Designing a minibinder for a bacterial phosphoribosyltransferase domain

How does a small protein grip a surface where oily side chains, exposed backbone and charged groups lie side by side? That is the problem posed by this site on a bacterial phosphoribosyltransferase domain-containing protein.

Target sequence: MIYRDRKDAGNQLAGKLTHYRDKADVIVLGLPRGGVTVAYEIAEALHCPLDILIVRKIGFPGNPELAAGAVSETGTVVLNEDIVSGYGVSKEYLDRETARQKEEIARRITLYRQGKGVPPLTGKTVILVDDGVATGATIKAAISTLSREKIAKLVVALPVASQDAEREIAPRVDEWVCLQAPAGFRAVGNYYSDFTQVEDEEVVAMLK

Starting binder, 74 residues: RPHFPNISAEQRIGALAAVVAYVMANDLEEITLDQVRAVVREFFKDHPEVTEKELEALSEMDLKHAKRFRMRRQ

Predicted starting complex, target first:
Amino acid sequence: MIYRDRKDAGNQLAGKLTHYRDKADVIVLGLPRGGVTVAYEIAEALHCPLDILIVRKIGFPGNPELAAGAVSETGTVVLNEDIVSGYGVSKEYLDRETARQKEEIARRITLYRQGKGVPPLTGKTVILVDDGVATGATIKAAISTLSREKIAKLVVALPVASQDAEREIAPRVDEWVCLQAPAGFRAVGNYYSDFTQVEDEEVVAMLK
Amino acid sequence: RPHFPNISAEQRIGALAAVVAYVMANDLEEITLDQVRAVVREFFKDHPEVTEKELEALSEMDLKHAKRFRMRRQ
Repeated sequence: MIYRDRKDAGNQLAGKLTHYRDKADVIVLGLPRGGVTVAYEIAEALHCPLDILIVRKIGFPGNPELAAGAVSETGTVVLNEDIVSGYGVSKEYLDRETARQKEEIARRITLYRQGKGVPPLTGKTVILVDDGVATGATIKAAISTLSREKIAKLVVALPVASQDAEREIAPRVDEWVCLQAPAGFRAVGNYYSDFTQVEDEEVVAMLK
Repeated sequence: RPHFPNISAEQRIGALAAVVAYVMANDLEEITLDQVRAVVREFFKDHPEVTEKELEALSEMDLKHAKRFRMRRQ
């Protein structure tokens, strides 16, 4: 199945979440940038607040596409221990790269939220949304971050995920809503006719 | 957990980068162990100190992670 764009994927995904419509203690969190477009459509359909959770990969040395871990805006760090240990990724590199990513997170908080932090999440049902999940590095860090927030329920909602990510991540959440987990998964963008990069200005506009 | 007495961390990282570059350059859906072996052996062609046992262990490790790397956002 190929979505026209993130708006189309979000509209279809919202159709699987109608049991959350008009619920007072539900909040939708998008993972920037592309996840925010999908989350926006869901929040509009459910009449729920929209916000973000900022998470960034800690890239492998010389291979930024391969994640050594991820860090969230609350400071939660999740490392891929098999990769870190197996390739001898130094603590000095990890500390330096984590600090660099925290600086970028701070810039994004200023840009997207006018410097405000994550909204109060205690007791809420959180619907965590991305435009797709390949290896799951950022969404796993998001889940770890949220596990510390005493939320009532964690729902993950995705238009597409790899089968490996589904198998690993679905048991960690209260509800897993994924429209497809195709065999032969290569790239999230392969499931979208239009996968143009979402710009910062678009994220800011959607968060108003 | 493999030990690499004759392969530095920088070299292990570099060898994986070469494997990933091979996957991307050839648009591979599935990389084989033999393909990884070829790339890793070429990477260490001027390093006679690296043992056959180390080359094999690194090739198996790189195969595992190169398969995951092919899954990406774009």

All structures and effects on binding here are computed rather than measured. Each candidate mutates the baseline, the best binder so far, and its mutations carry forward only if it improves on that baseline.

1. Problem: Is M to I at position 61 predicted to give a stronger binder, a weaker binder or no change? Solution: A weaker binder. In helix 3, methionine lies against target G86 and Y87, and its backbone hydrogen-bonds to Y87. The mutant cannot be placed reliably, so its contacts offer no explanation.

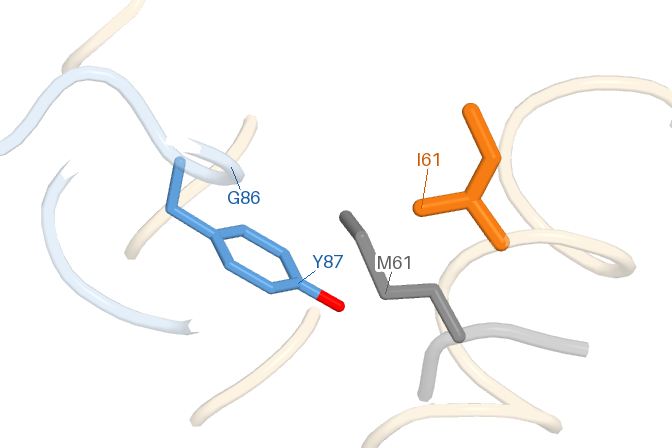
M to I at position 61 beside target G86 and Y87, with the old side chain gray, the new one orange and target residues blue. Only one of the repeated predictions is pictured each time, with dashes for its possible hydrogen bonds; the discussion ignores those that don't recur across predictions.

2. Problem: Does A to N at position 17 improve predicted binding? Solution: Yes, greatly, and this becomes the baseline. Alanine in helix 1 only grazes target N63. Asparagine rests against target F60 and G62 and hydrogen-bonds to the P61 backbone, so its amide probably anchors the helix to this loop.

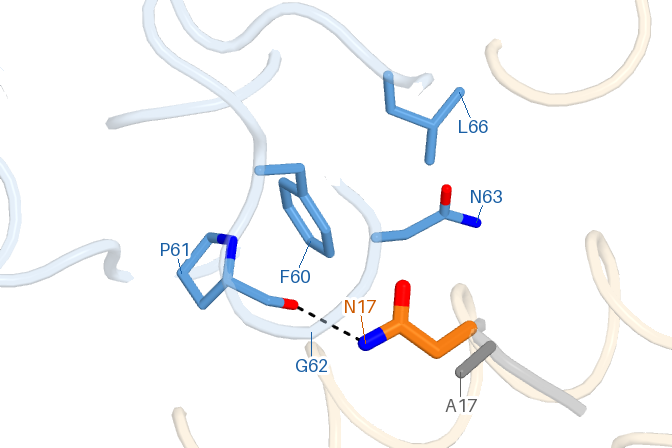
A to N at position 17, with target F60, P61, G62 and N63.

3. Problem: Would A to N at position 21, with R to I at position 70, bind less well than the baseline? Solution: No, it is predicted to bind about as well. Position 21 in helix 1 makes no lasting contact either way, and position 70 in helix 3 only brushes target R186.

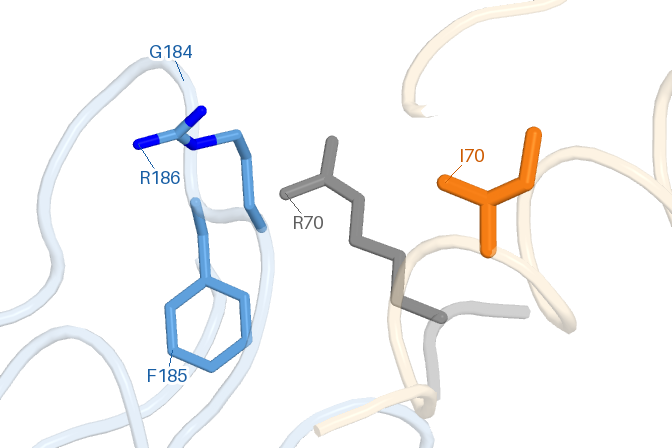
R to I at position 70, near target G184, F185 and R186.

4. Problem: Stronger, weaker or unchanged: where does H to V at position 65, with R to F at position 70, belong? Solution: No predicted change. Valine in helix 3 keeps histidine's contacts with target I83 and Y87 and adds L66, while position 70 still skims target R186. Binder K64 loses its salt bridge to target D82, perhaps offsetting the added packing.

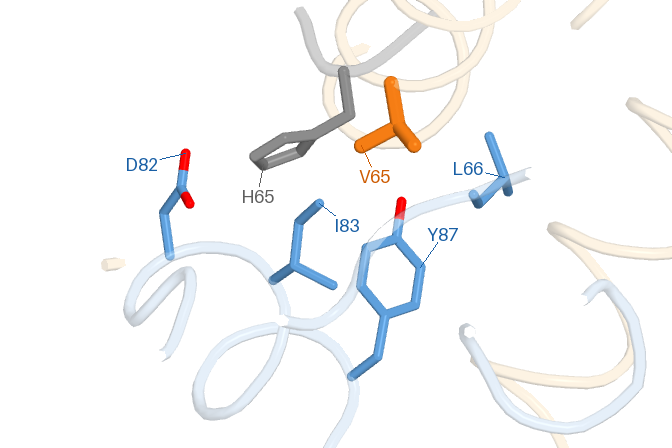
H to V at position 65, among target L66, D82, I83 and Y87.

5. Problem: Does D to E at position 62, with F to Y at position 69, improve on the baseline? Solution: No, predicted binding declines sharply. In helix 3, aspartate's hydrogen bond to target Y87 gives way to simple packing, and binder R12 stops resting on that ring. Tyrosine reaches target L66, where phenylalanine had no stable contact, and other contacts form elsewhere. The losses at Y87 may outweigh these gains, but neither mutation is tested alone.

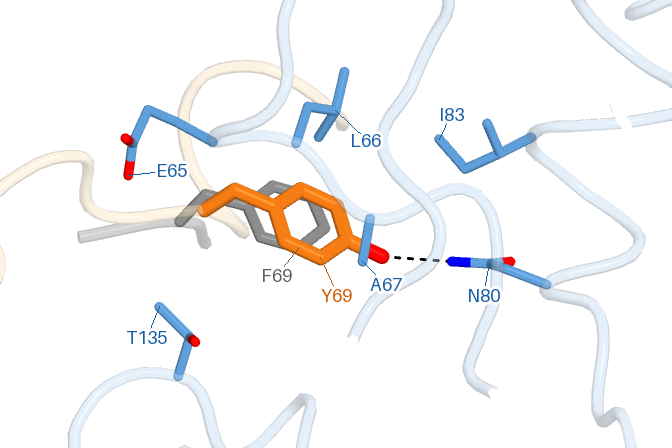
F to Y at position 69, near target E65, L66 and I83.

6. Problem: Would E to Y at position 29 weaken binding? Solution: No, modelled binding is about the same. Both side chains at this loop position lean on target R186, suggesting that the negative charge is dispensable.

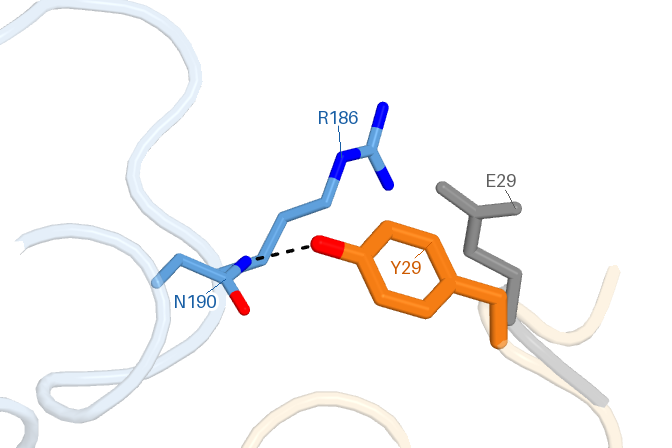
E to Y at position 29 near target R186 and N190, with the old binder laid onto the new pose.

7. Problem: Is I to F at position 13, with V to Y at position 20, stronger, weaker or unchanged? Solution: Much weaker, by prediction. In helix 1, phenylalanine keeps isoleucine's contacts with target F60 and P61, and tyrosine settles against target N63, which valine hardly reached. However, binder N17 loses its F60 contact and its hydrogen bond to P61. One or both larger rings may displace it.

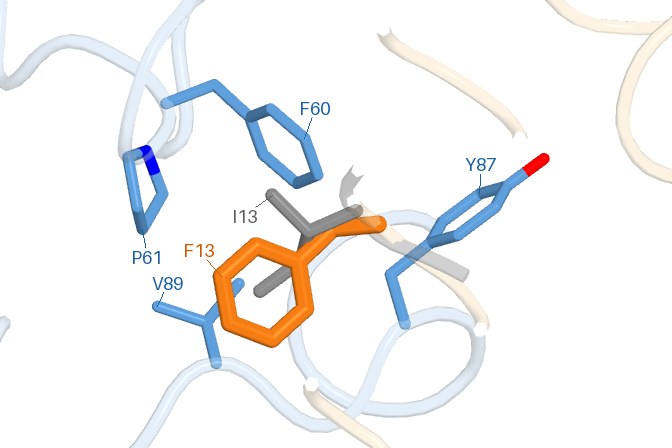
I to F at position 13, with target F60, P61, Y87 and V89.

8. Problem: Does I to V at position 13, with L to V at position 58, improve binding? Solution: No, computed binding declines. Position 13 still meets target F60 and P61, while position 58 in helix 3 loses a faint contact with target Y87. Smaller side chains may fill the interface less well, though their effects cannot be separated.

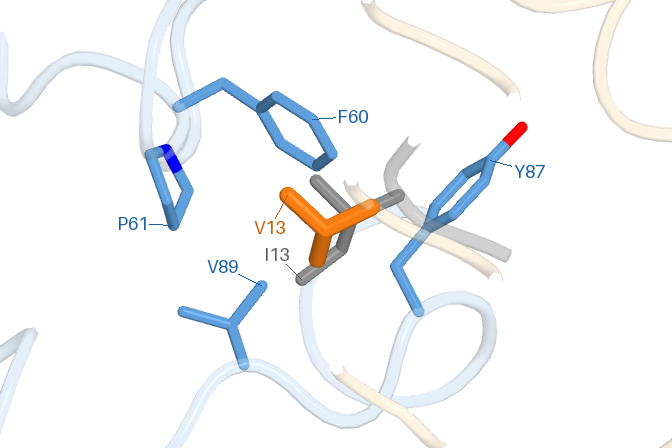
I to V at position 13, facing target F60, P61, Y87 and V89.

9. Problem: Would M to Q at position 71 bind less well? Solution: No, about as well in the prediction. Methionine, late in helix 3, just grazes target R186 and A187, and glutamine grazes only R186. There seems to be little packing to lose.

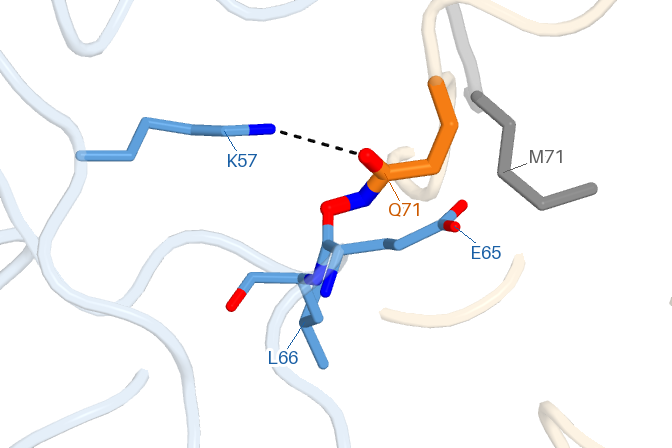
M to Q at position 71, with target K57, E65 and L66.

10. Problem: Does A to H at position 9, with N to Q at position 17, count as stronger, weaker or unchanged? Solution: A far weaker predicted binder. Position 9 in helix 1 touches target G88 either way. Glutamine keeps the hydrogen bond to target P61 but loses asparagine's packing against F60 and G62, although binder V20 gains contact with target N63. The longer amide may fit poorly, but histidine could also contribute.

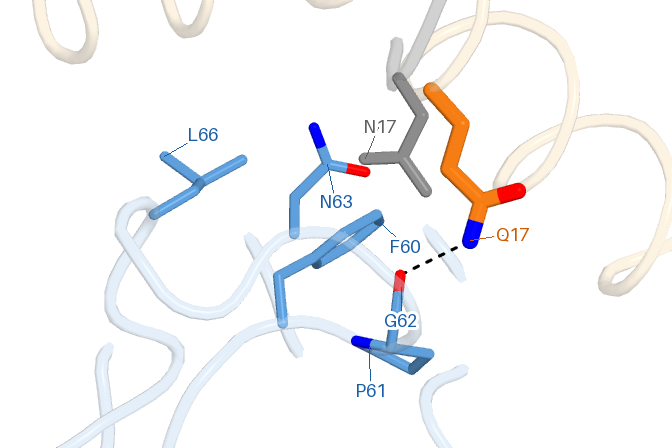
N to Q at position 17, beside target F60, P61, G62 and N63.

11. Problem: Is binding improved by I to Y at position 13? Solution: No, it is expected to decline. Tyrosine retains target F60 and P61, adds Y87 and V89, and hydrogen-bonds to the G88 backbone. Meanwhile, binder R12 loses its hydrogen bond to the backbone of target G86, and binder E29 its packing against target R186. Accommodating the ring may cost more than its contacts repay.

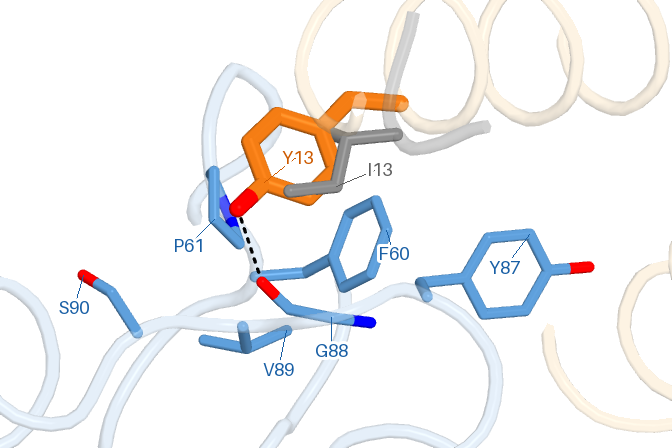
I to Y at position 13, among target F60, P61, Y87, G88 and V89.

12. Problem: Would M to R at position 71, with R to M at position 72, weaken binding? Solution: No, predicted binding is on a par. At the end of helix 3, position 71 loses its light contacts, while position 72 goes from brushing target V188 to lying against A134 and A187. That added packing brings no evident net benefit.

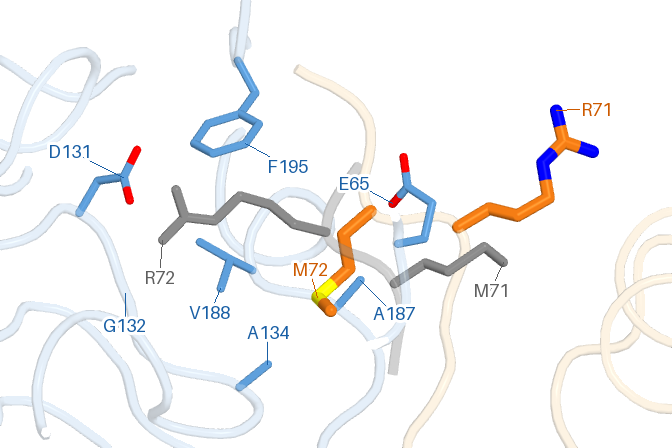
M to R at position 71 and R to M at position 72, near target A134, A187 and V188.

13. Problem: Is R to M at position 68, with R to S at position 72, a stronger binder, a weaker binder or no change? Solution: A stronger predicted binder, and both mutations join the baseline. In helix 3, arginine 68 scarcely reaches target T135 and D164, whereas methionine nestles against L66 and T135. Position 72 has only glancing contacts before and after. Binder H65 gains a hydrogen bond to target Y87, although binder R70 nears the like-charged target R186. A nonpolar chain plausibly suits L66, but the gain belongs to the pair.

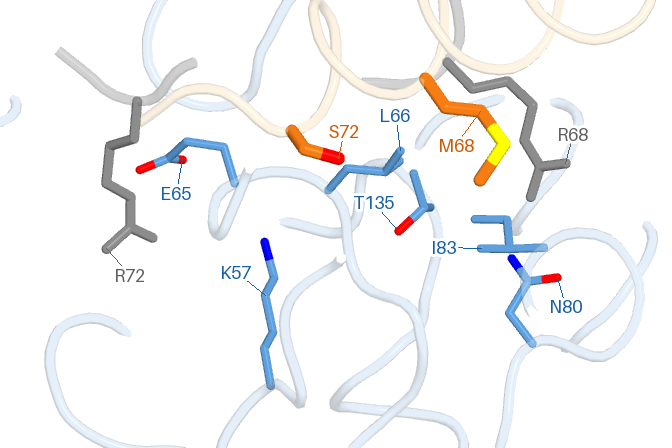
R to M at position 68 and R to S at position 72 near target K57, E65, L66 and T135, with the old binder laid onto the new pose.

14. Problem: Does R to E at position 70, with S to N at position 72, improve on this baseline? Solution: No, modelled binding declines. Glutamate replaces the like-charge pairing with a salt bridge to target R186, and asparagine turns a light touch on target T135 into packing and a hydrogen bond. These apparently favorable contacts do not explain the result.

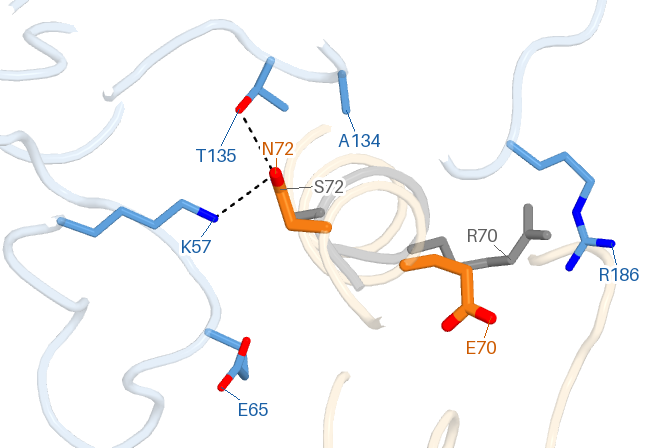
R to E at position 70 and S to N at position 72, with target T135 and R186.

15. Problem: Would M to K at position 24 bind less well? Solution: No, it is expected to bind about as well. Methionine in helix 1 has no persistent target contact, and lysine only skims target N63, suggesting a peripheral position.

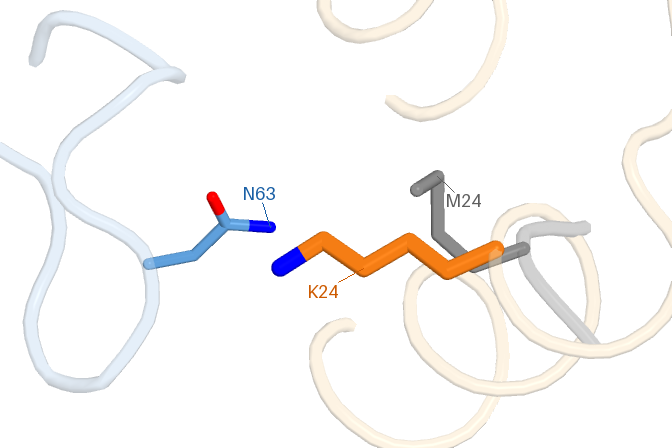
M to K at position 24, near target N63.

16. Problem: Is M to V at position 61 stronger, weaker or unchanged? Solution: Far weaker, as computed. Valine keeps the packing and backbone hydrogen bond to target Y87 but loses G86, while binder M71 gains target A134. Since isoleucine also fares worse, methionine's long, unbranched chain probably fits this spot better.

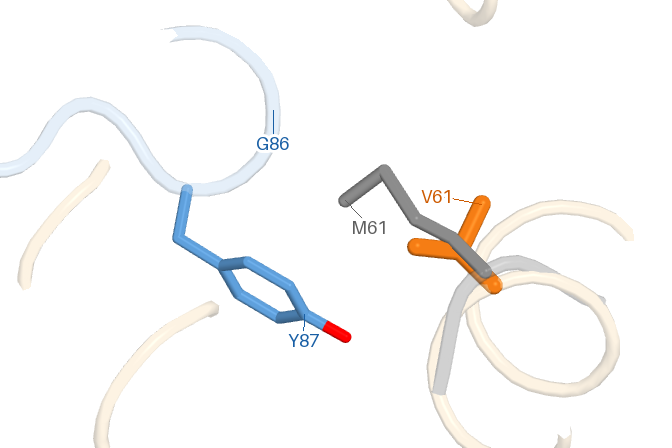
M to V at position 61, beside target G86 and Y87.

The best design carries A to N at position 17, R to M at position 68 and R to S at position 72. It is predicted to bind far better than the start, with a confidently modelled interface.

Final sequence: RPHFPNISAEQRIGALNAVVAYVMANDLEEITLDQVRAVVREFFKDHPEVTEKELEALSEMDLKHAKMFRMSRQ

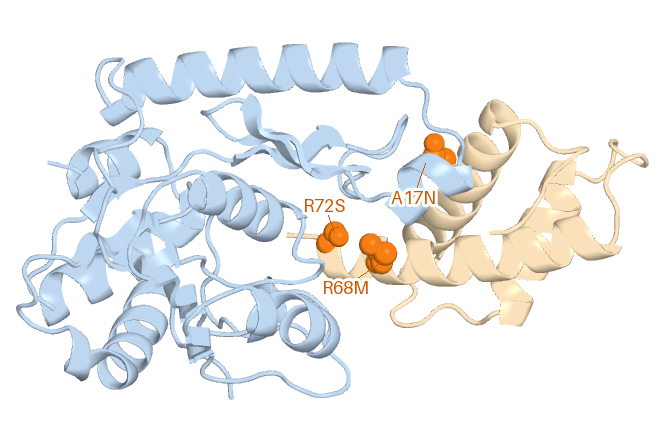
The final complex, with the target pale blue, the binder pale orange and side chains that differ from the start as orange spheres.

What does this target want from a binder? The predictions favor a close fit around the target's F60 to G62 loop and Y87. In binder helix 1, they favor a short amide, N17, and a medium-sized hydrophobic residue, I13, supported by R12 and L16. In helix 3, they favor flexible M61, with D62 and H65 hydrogen-bonding to target Y87, though valine appears tolerable at position 65. Nonpolar M68 paired with small S72 is preferred over two arginines.

The predictions argue against branching near the backbone at binder position 61 and aromatic rings at 13. Less certainly, because the mutations come in pairs, they disfavor shortening 13 or lengthening 17 and 62. Positions 21, 24, 29 and 71 tolerate the substitutions tried, and an added salt bridge or hydrogen bond does not guarantee better predicted binding.